# Side-chain changes in a minibinder for bacterial holo-[acyl-carrier-protein] synthase

The site on bacterial holo-[acyl-carrier-protein] synthase poses a mixed chemical problem: a binder must satisfy the backbone of an exposed strand while covering hydrophobic side chains that lie among charged ones. All structures and binding effects described here are inferred by computation, and none is observed experimentally.

Target sequence: MIKGIGVDLVEVERFRRGHDEGGLEFTEEVFTPAEVKYCRSQARYWEHFAARFAAKEAAFKALGAGLAQGLRWRMVEVVRDESGAVSLLFSGKATELVRSLRITKIHLTLTHNRHSAAAVVVLEGRD

Starting 65-residue minibinder: RKFNILILKDDDSLDVIYFDEDDDEKKEVTIKKEDFKDGTFTVDDNIIIKFDEDGDIKIIIKDKQ

Predicted structure:
């Protein structure tokens, strides 16, 4: 059964400005080293950062929880395989929530262009 | 070949929950750090979990030949 659905849309330029104002501390608060390494390896790396941020926010919405419930952005990491397919890795309090909701499947899709990045997360699980 | 893969990371282990797209049966494995051989663990003939030099997790899905 579907346990949750989340969508998030990020305006790339607004994200870039907010990231620049937050500096290194913001980057380290939101993204894992693996995510930073991947995004910086891409030609339009701000689009990739924005897409990962959208994925984390979409995941929070799908879980029905967020920072106020003790989640942190790094507890949701976008991972990818050699084919470029993406999935999510959960850690910390996010794993506790995923287990308590009996979530067993995740569907993640990302898209981006010069202006926007978007992510959709669907979480499936047992009754 | 497509898989639905969900990873839950704990301090000393990973729980990998997965479905083959042709198979509606949930599969699950818990991988401890000591279970990795040269930084890798094969979950399915086609799914390889790697820790890279920086300790980051990579997922490799290989097509059957």
């Amino acid at each position: 059964m579907i346990k949750g659905i989340g969508v998030d849309l990020v305006e790339v330029e607004r994200f870039r400005r907010g990231h620049d104002e937050g500096g290194l501390e913001f980057t380290e608060e939101v993204f894992t080293p693996a995510e930073v390494k991947y995004c910086r390896s891409q030609a339009r790396y701000w689009e990739h950062f924005a897409a990962r941020f959208a994925a984390k926010e979409a995941a929070f919405k799908a879980l029905g929880a967020g920072l106020a419930q003790g989640l942190r952005w790094r507890m949701v990491e976008v991972v990818r395989d050699e084919s470029g397919a993406v999935s999510l890795l959960f850690s910390g309090k996010a794993t506790e929530l995923v287990r308590s909701l009996r979530i067993t499947k995740i569907h993640l899709t990302l898209t981006h262009n010069r202006h926007s990045a978007a992510a959709v997360v669907v979480l499936e699980g047992r009754d | 070949r497509k898989f639905n893969i969900l990873i839950l990371k704990d301090d000393d282990s990973l729980d990998v929950i997965y479905f083959d797209e042709d198979d509606d049966e949930k599969k699950e494995v818990t991988i401890k750090k000591e279970d990795f051989k040269d930084g890798t663990f094969t979950v399915d003939d086609n799914i390889i979990i790697k820790f890279d030099e920086d300790g980051d997790i990579k997922i490799i899905i290989k097509d059957k030949q």

Binder strand 1 runs along target residues Ser87 to Phe90, strand 2 reaches target Arg99, Thr104 and Lys105, and strand 6 lies against target Ala34, Val79, Asp81, Glu82 and Leu89. Each round alters the parent sequence, meaning the best binder so far, and is compared with it.

Round 1. Strand 1 takes two changes, leucine 6 to valine and isoleucine 7 to threonine. Leu6 rests against target Phe90, Ile103, Thr104 and Ile106, while Ile7 touches target Leu89 and pairs with the Phe90 backbone. Predicted binding is much weaker, and no reliable bound arrangement emerges. Reduced hydrophobic cover of Leu89 may contribute, but the two effects cannot be separated.

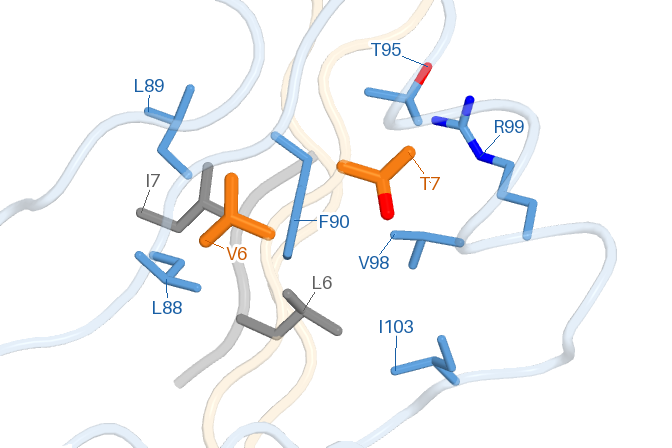
Leucine 6 to valine and isoleucine 7 to threonine are overlaid on the parent pose, with old side chains gray, new ones orange and target residues, including Leu89, Phe90 and Ile103, blue. Only one of the repeated predictions is pictured each time, with dashes for its possible hydrogen bonds; the text follows the consensus of the predictions, so the two can differ.

Round 2. The changes are lysine 9 to tyrosine in strand 1 and isoleucine 59 to leucine in strand 6. Lys9 touches target Leu89 and pairs with the Phe90 backbone, and Ile59 contacts target Val79 and Asp81. Predicted affinity falls sharply. The binder has no dependable placement, and either new shape could be responsible.

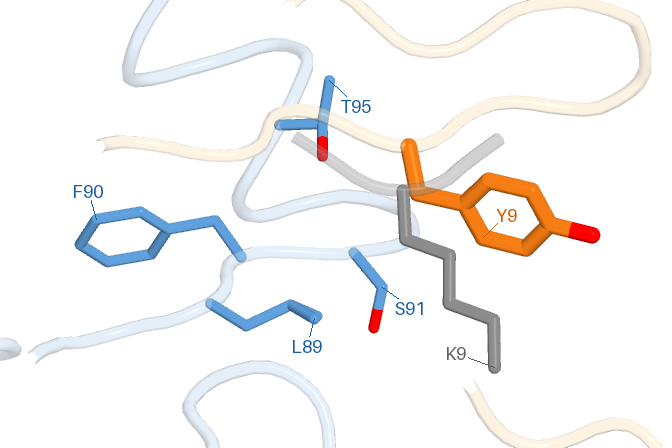
Lysine 9 to tyrosine is shown beside target Leu89, Phe90, Ser91 and Thr95.

Round 3. This round combines leucine 8 to tyrosine in strand 1 with phenylalanine 19 to tyrosine in strand 2. Leu8 sits among target Phe90, Thr95, Val98 and Arg99, and Phe19 lies on target Thr104 and Lys105. The variant is expected to be a far weaker binder. Its contacts are uncertain, although a ring at position 8 might crowd the space between the target's strand and helix.

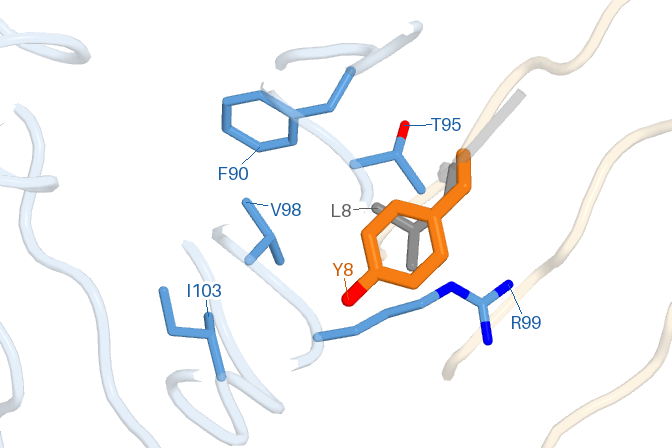
Leucine 8 to tyrosine appears with target Phe90, Thr95, Val98, Arg99 and Ile103.

Round 4. A single change, lysine 9 to phenylalanine, replaces the residue lying along target Leu89 and Phe90. It is predicted to destabilize the complex greatly, leaving no well-defined binding mode. Together with round 2, this suggests that an aromatic ring suits the position less than a flexible, charged chain.

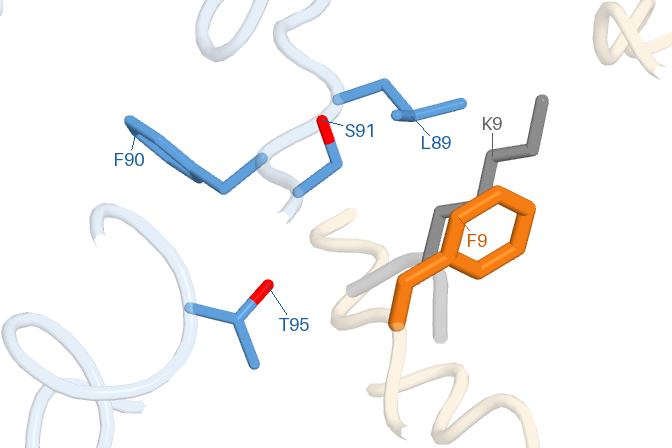
Lysine 9 to phenylalanine is drawn with target Leu89, Phe90, Ser91 and Thr95.

Round 5. Strand 6 receives lysine 58 to glycine and isoleucine 60 to glutamate. Lys58 has no persistent target partner, and Ile60 touches target Glu82. Predicted affinity rises, and this variant becomes the parent sequence. Gly58 also lacks a lasting contact, and Glu60 stays against Glu82 despite their like charges, so the local contacts do not explain the gain. Elsewhere, binder Ile7 gains a backbone hydrogen bond with target Leu88, and binder Lys9 gains contact with target Ser91 and a backbone hydrogen bond to Thr95. Binder Leu8 and Ile61 lose touch with target Thr95 and Asp81, respectively. Strand 1 may be settling into a better fit.

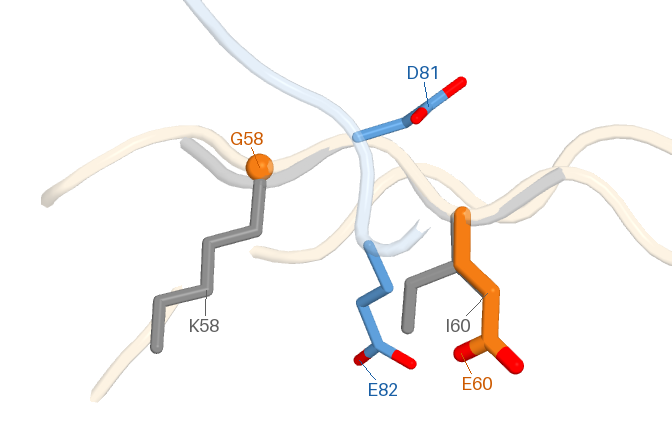
Isoleucine 60 to glutamate and lysine 58 to glycine are shown with target Asp81 and Glu82.

Round 6. Leucine 8 to alanine is paired with aspartate 56 to serine in strand 6. Leu8 contacts target Phe90, Val98 and Arg99, and Asp56 touches target Ala34. Predicted binding is far weaker, with no trustworthy pose. Alanine plausibly leaves a hydrophobic space unfilled, though the serine may also matter.

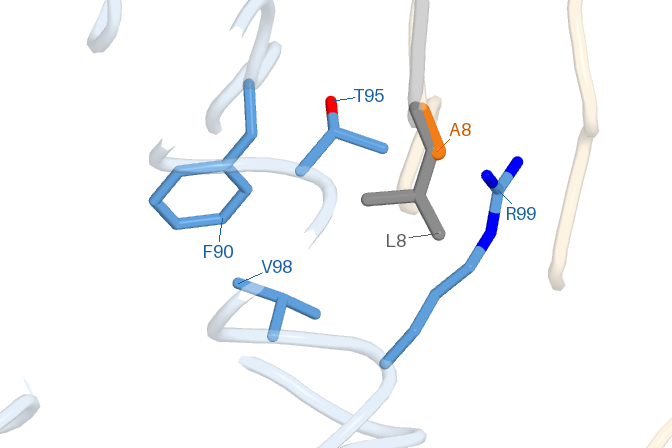
Leucine 8 to alanine is overlaid on the parent pose near target Phe90, Thr95, Val98 and Arg99.

Round 7. The change is leucine 6 to threonine, at the residue touching target Phe90, Ile103, Thr104 and Ile106. It is predicted to stabilize the complex and is carried forward. Thr6 keeps only the Phe90 and Ile106 contacts, and binder Ile17 loses target Thr104. The contacts alone do not explain the gain, but threonine's compact shape and preference for strands may help.

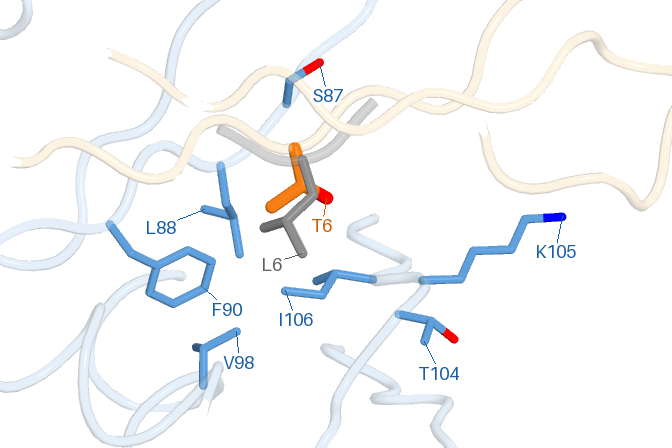
Leucine 6 to threonine appears among target residues including Phe90, Thr104 and Ile106.

Round 8. Strand 1 receives asparagine 4 to threonine and threonine 6 to isoleucine. Asn4 lies against target Lys105 and hydrogen-bonds to the Ile106 backbone, while Thr6 touches target Phe90 and Ile106. Predicted affinity falls steeply, and the binder cannot be placed reliably. Loss of the asparagine's hydrogen bond and added bulk at position 6 are both possible causes.

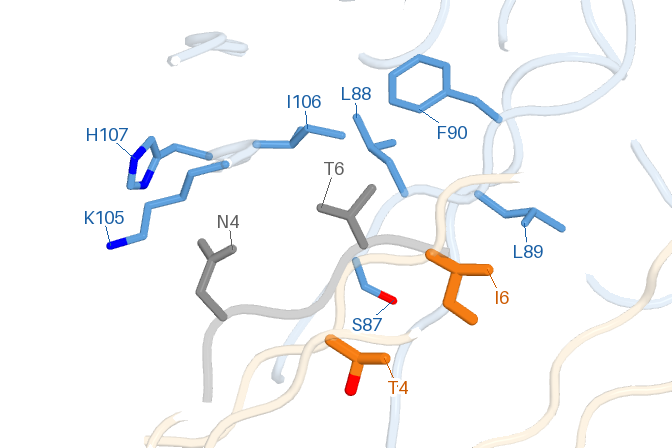
Asparagine 4 to threonine and threonine 6 to isoleucine are drawn with target residues including Phe90, Lys105 and Ile106.

Round 9. The changes are phenylalanine 19 to glutamine and, in strand 6, isoleucine 57 to valine. Phe19 covers target Thr104 and Lys105, and Ile57 touches target Leu89. The variant is expected to be a stronger binder and becomes the parent sequence. Gln19 touches and hydrogen-bonds to Lys105, while Val57 keeps Leu89. Binder Ile17 regains target Thr104, and binder Lys26 gains contact with target Lys105 and a salt bridge to Glu124. This polar network probably helps, although the valine's share is unknown.

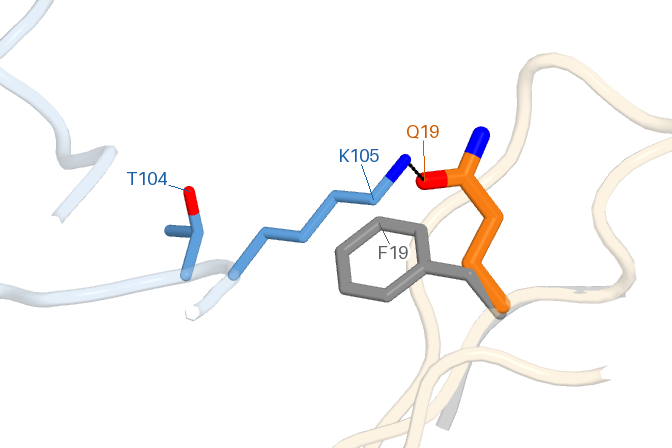
Phenylalanine 19 to glutamine is shown beside target Thr104 and Lys105.

Round 10. Asparagine 4 to tyrosine accompanies lysine 26 to histidine in a binder loop. Asn4 engages target Lys105 and Ile106, and Lys26 meets target Thr104, Lys105 and Glu124. The pair is predicted to destabilize the complex severely, and the bound geometry is unresolved. Tyrosine may not reproduce the amide's hydrogen bond, and a mostly neutral histidine would be a poorer salt-bridge partner.

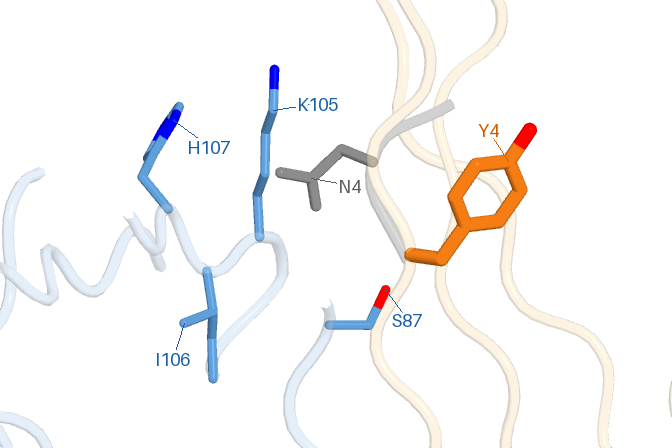
Asparagine 4 to tyrosine is overlaid on the parent pose near target Ser87, Lys105, Ile106 and His107.

Round 11. This round joins isoleucine 5 to methionine, in strand 1, with aspartate 56 to glutamate. The Ile5 backbone hydrogen-bonds to target Ser87, and Asp56 touches target Ala34. Predicted binding is much weaker. Met5 keeps the bond, while Glu56 reaches target Pro33 and Ala34 and approaches Glu77. Target Thr104 gains a hydrogen bond from binder Lys26 but loses binder Ile17. Repulsion from Glu77 or methionine's lower strand preference could explain the loss.

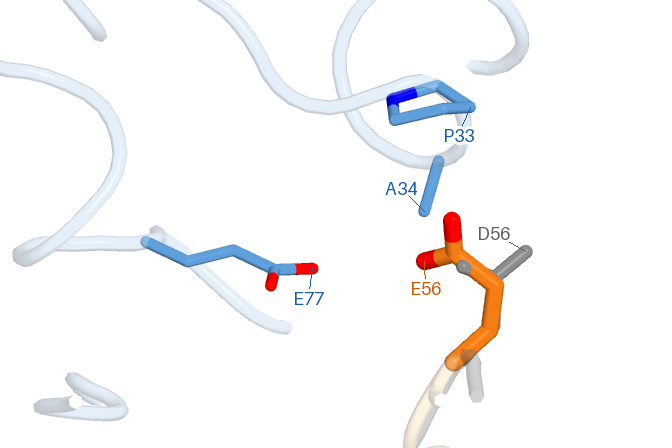
Aspartate 56 to glutamate appears with target Pro33, Ala34 and Glu77.

Round 12. The changes are lysine 9 to arginine and aspartate 38 to asparagine. Lys9 contacts target Leu89, Phe90, Ser91 and Thr95, whereas Asp38, in a binder loop, has no regular target partner. Predicted affinity is essentially unchanged, and the parent sequence stays. Arg9 keeps the backbone bonds and Ser91 contact but loses Leu89, and Asn38 finds no steady partner. Arginine's similar charge and flexibility may let it stand in for lysine.

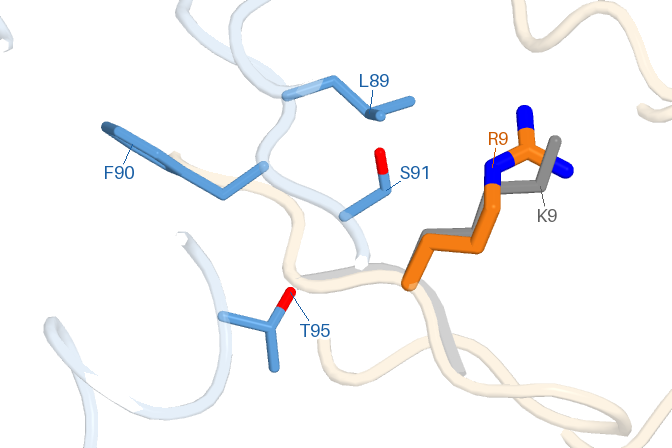
Lysine 9 to arginine is shown with target Leu89, Phe90, Ser91 and Thr95.

Round 13. Lysine 9 to arginine is now made alone, against the same target residues. Predicted binding is about the same, and the change is not kept. Arg9 retains all of lysine's contacts, including target Leu89, and binder Lys26 adds a hydrogen bond to target Thr104. Either long, basic side chain appears acceptable.

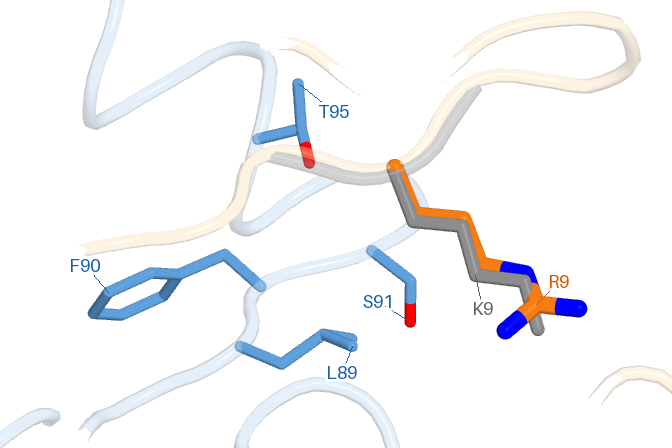
Lysine 9 to arginine is drawn beside target Leu89, Phe90, Ser91 and Thr95.

Round 14. Aspartate 56 to asparagine removes a charge from the residue touching target Ala34. Predicted affinity holds roughly level, and the parent sequence is retained. Asn56 only grazes Ala34, suggesting that neither the charge nor close contact there contributes much.

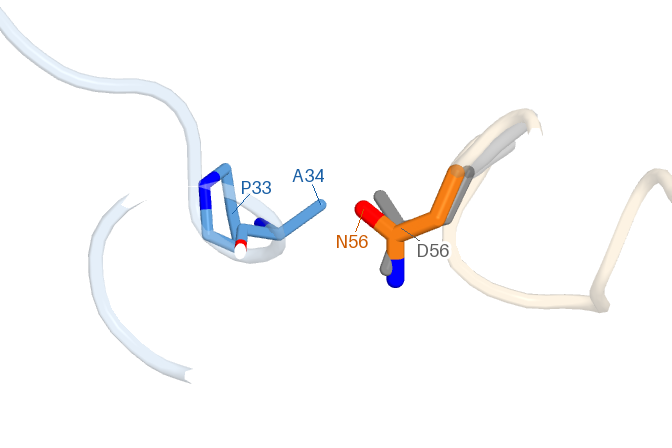
Aspartate 56 to asparagine appears beside target Pro33 and Ala34.

Round 15. Asparagine 4 to leucine places a similarly sized nonpolar group where the amide meets target Lys105 and the Ile106 backbone. The variant is expected to be a much weaker binder, and it has no convincing pose. Leucine's side chain cannot hydrogen-bond, which points to the amide's importance and agrees with rounds 8 and 10.

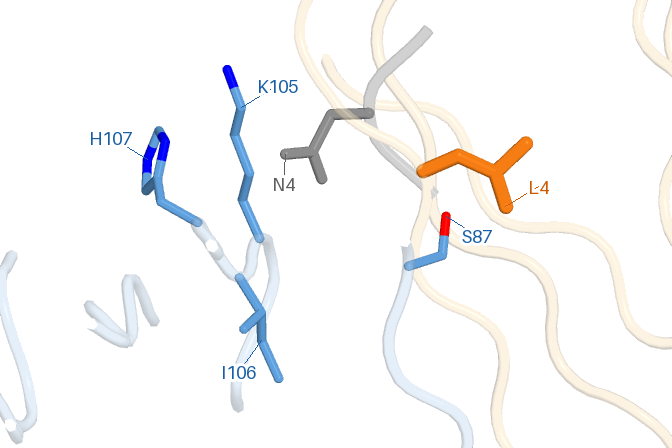
Asparagine 4 to leucine is shown with target Ser87, Lys105, Ile106 and His107.

Round 16. Glutamine 19 to leucine replaces a residue that touches and hydrogen-bonds to target Lys105. Predicted affinity falls greatly, and no dependable interface remains. Consistent with round 9, the lysine seems to prefer an amide partner to a hydrophobic one.

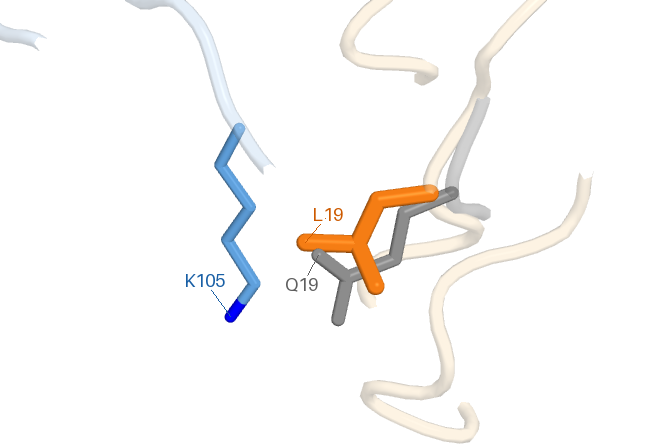
Glutamine 19 to leucine is drawn beside target Lys105.

Round 17. The changes are isoleucine 7 to phenylalanine and lysine 26 to glutamine. Ile7 pairs with the backbone of target Leu88 and Phe90 and touches Leu89, while Lys26 contacts target Thr104, Lys105 and Glu124. Predicted binding is far weaker. Phe7 keeps isoleucine's contacts, but Gln26 retains only Thr104, hydrogen-bonding to its backbone. Binder Ile17 and Gln19 also lose their packing against target Thr104 and Lys105, respectively. The missing salt bridge is a plausible cause, though the larger ring may contribute.

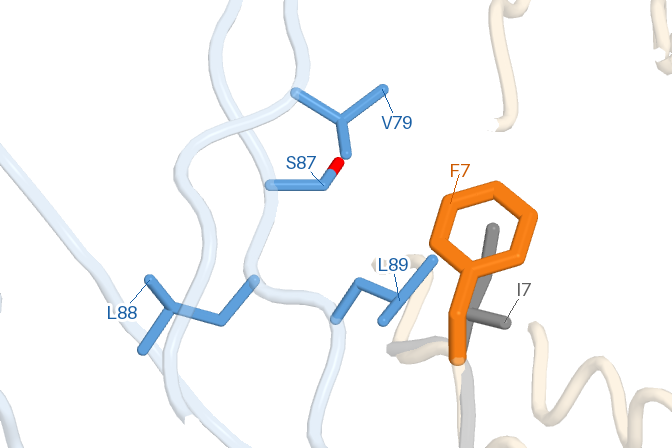
Isoleucine 7 to phenylalanine appears with target Val79, Ser87, Leu88 and Leu89.

The best design is the round 9 variant, whose predicted binding is far stronger than that of the starting design and whose interface is modelled with confidence. It carries leucine 6 to threonine, phenylalanine 19 to glutamine, isoleucine 57 to valine, lysine 58 to glycine and isoleucine 60 to glutamate.

Final sequence: RKFNITILKDDDSLDVIYQDEDDDEKKEVTIKKEDFKDGTFTVDDNIIIKFDEDGDVGIEIKDKQ

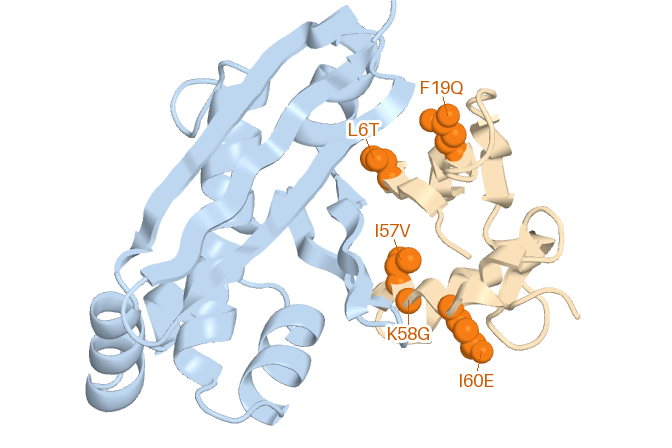
The final complex is shown with the target pale blue, the binder pale orange and side chains that differ from the start as orange spheres.

The predictions favor a binder whose first strand hydrogen-bonds along target Ser87 to Phe90. On that strand they favor an amide at position 4 for the target Ile106 backbone, threonine over leucine at 6, and lysine or arginine at 9. Aliphatic residues at 7 and 8 appear to suit target Leu89, Phe90 and Val98, although the evidence comes only from paired changes.

Around this strand, the preferred model places binder Gln19 against target Lys105 and forms salt bridges from binder Lys26 to target Glu124, binder Asp10 and Asp15 to target Arg99, and binder Lys50 to target Glu82. Binder Val57 and Ile59 cover target Leu89 and Val79, and binder Gly58 and Glu60 are favored as a pair. The predictions most clearly disfavor leucine at binder positions 4 or 19 and an aromatic ring at 9. Less certainly, they argue against resizing binder Leu8, removing the charge at 26, or extending an acidic side chain from 56 toward target Glu77.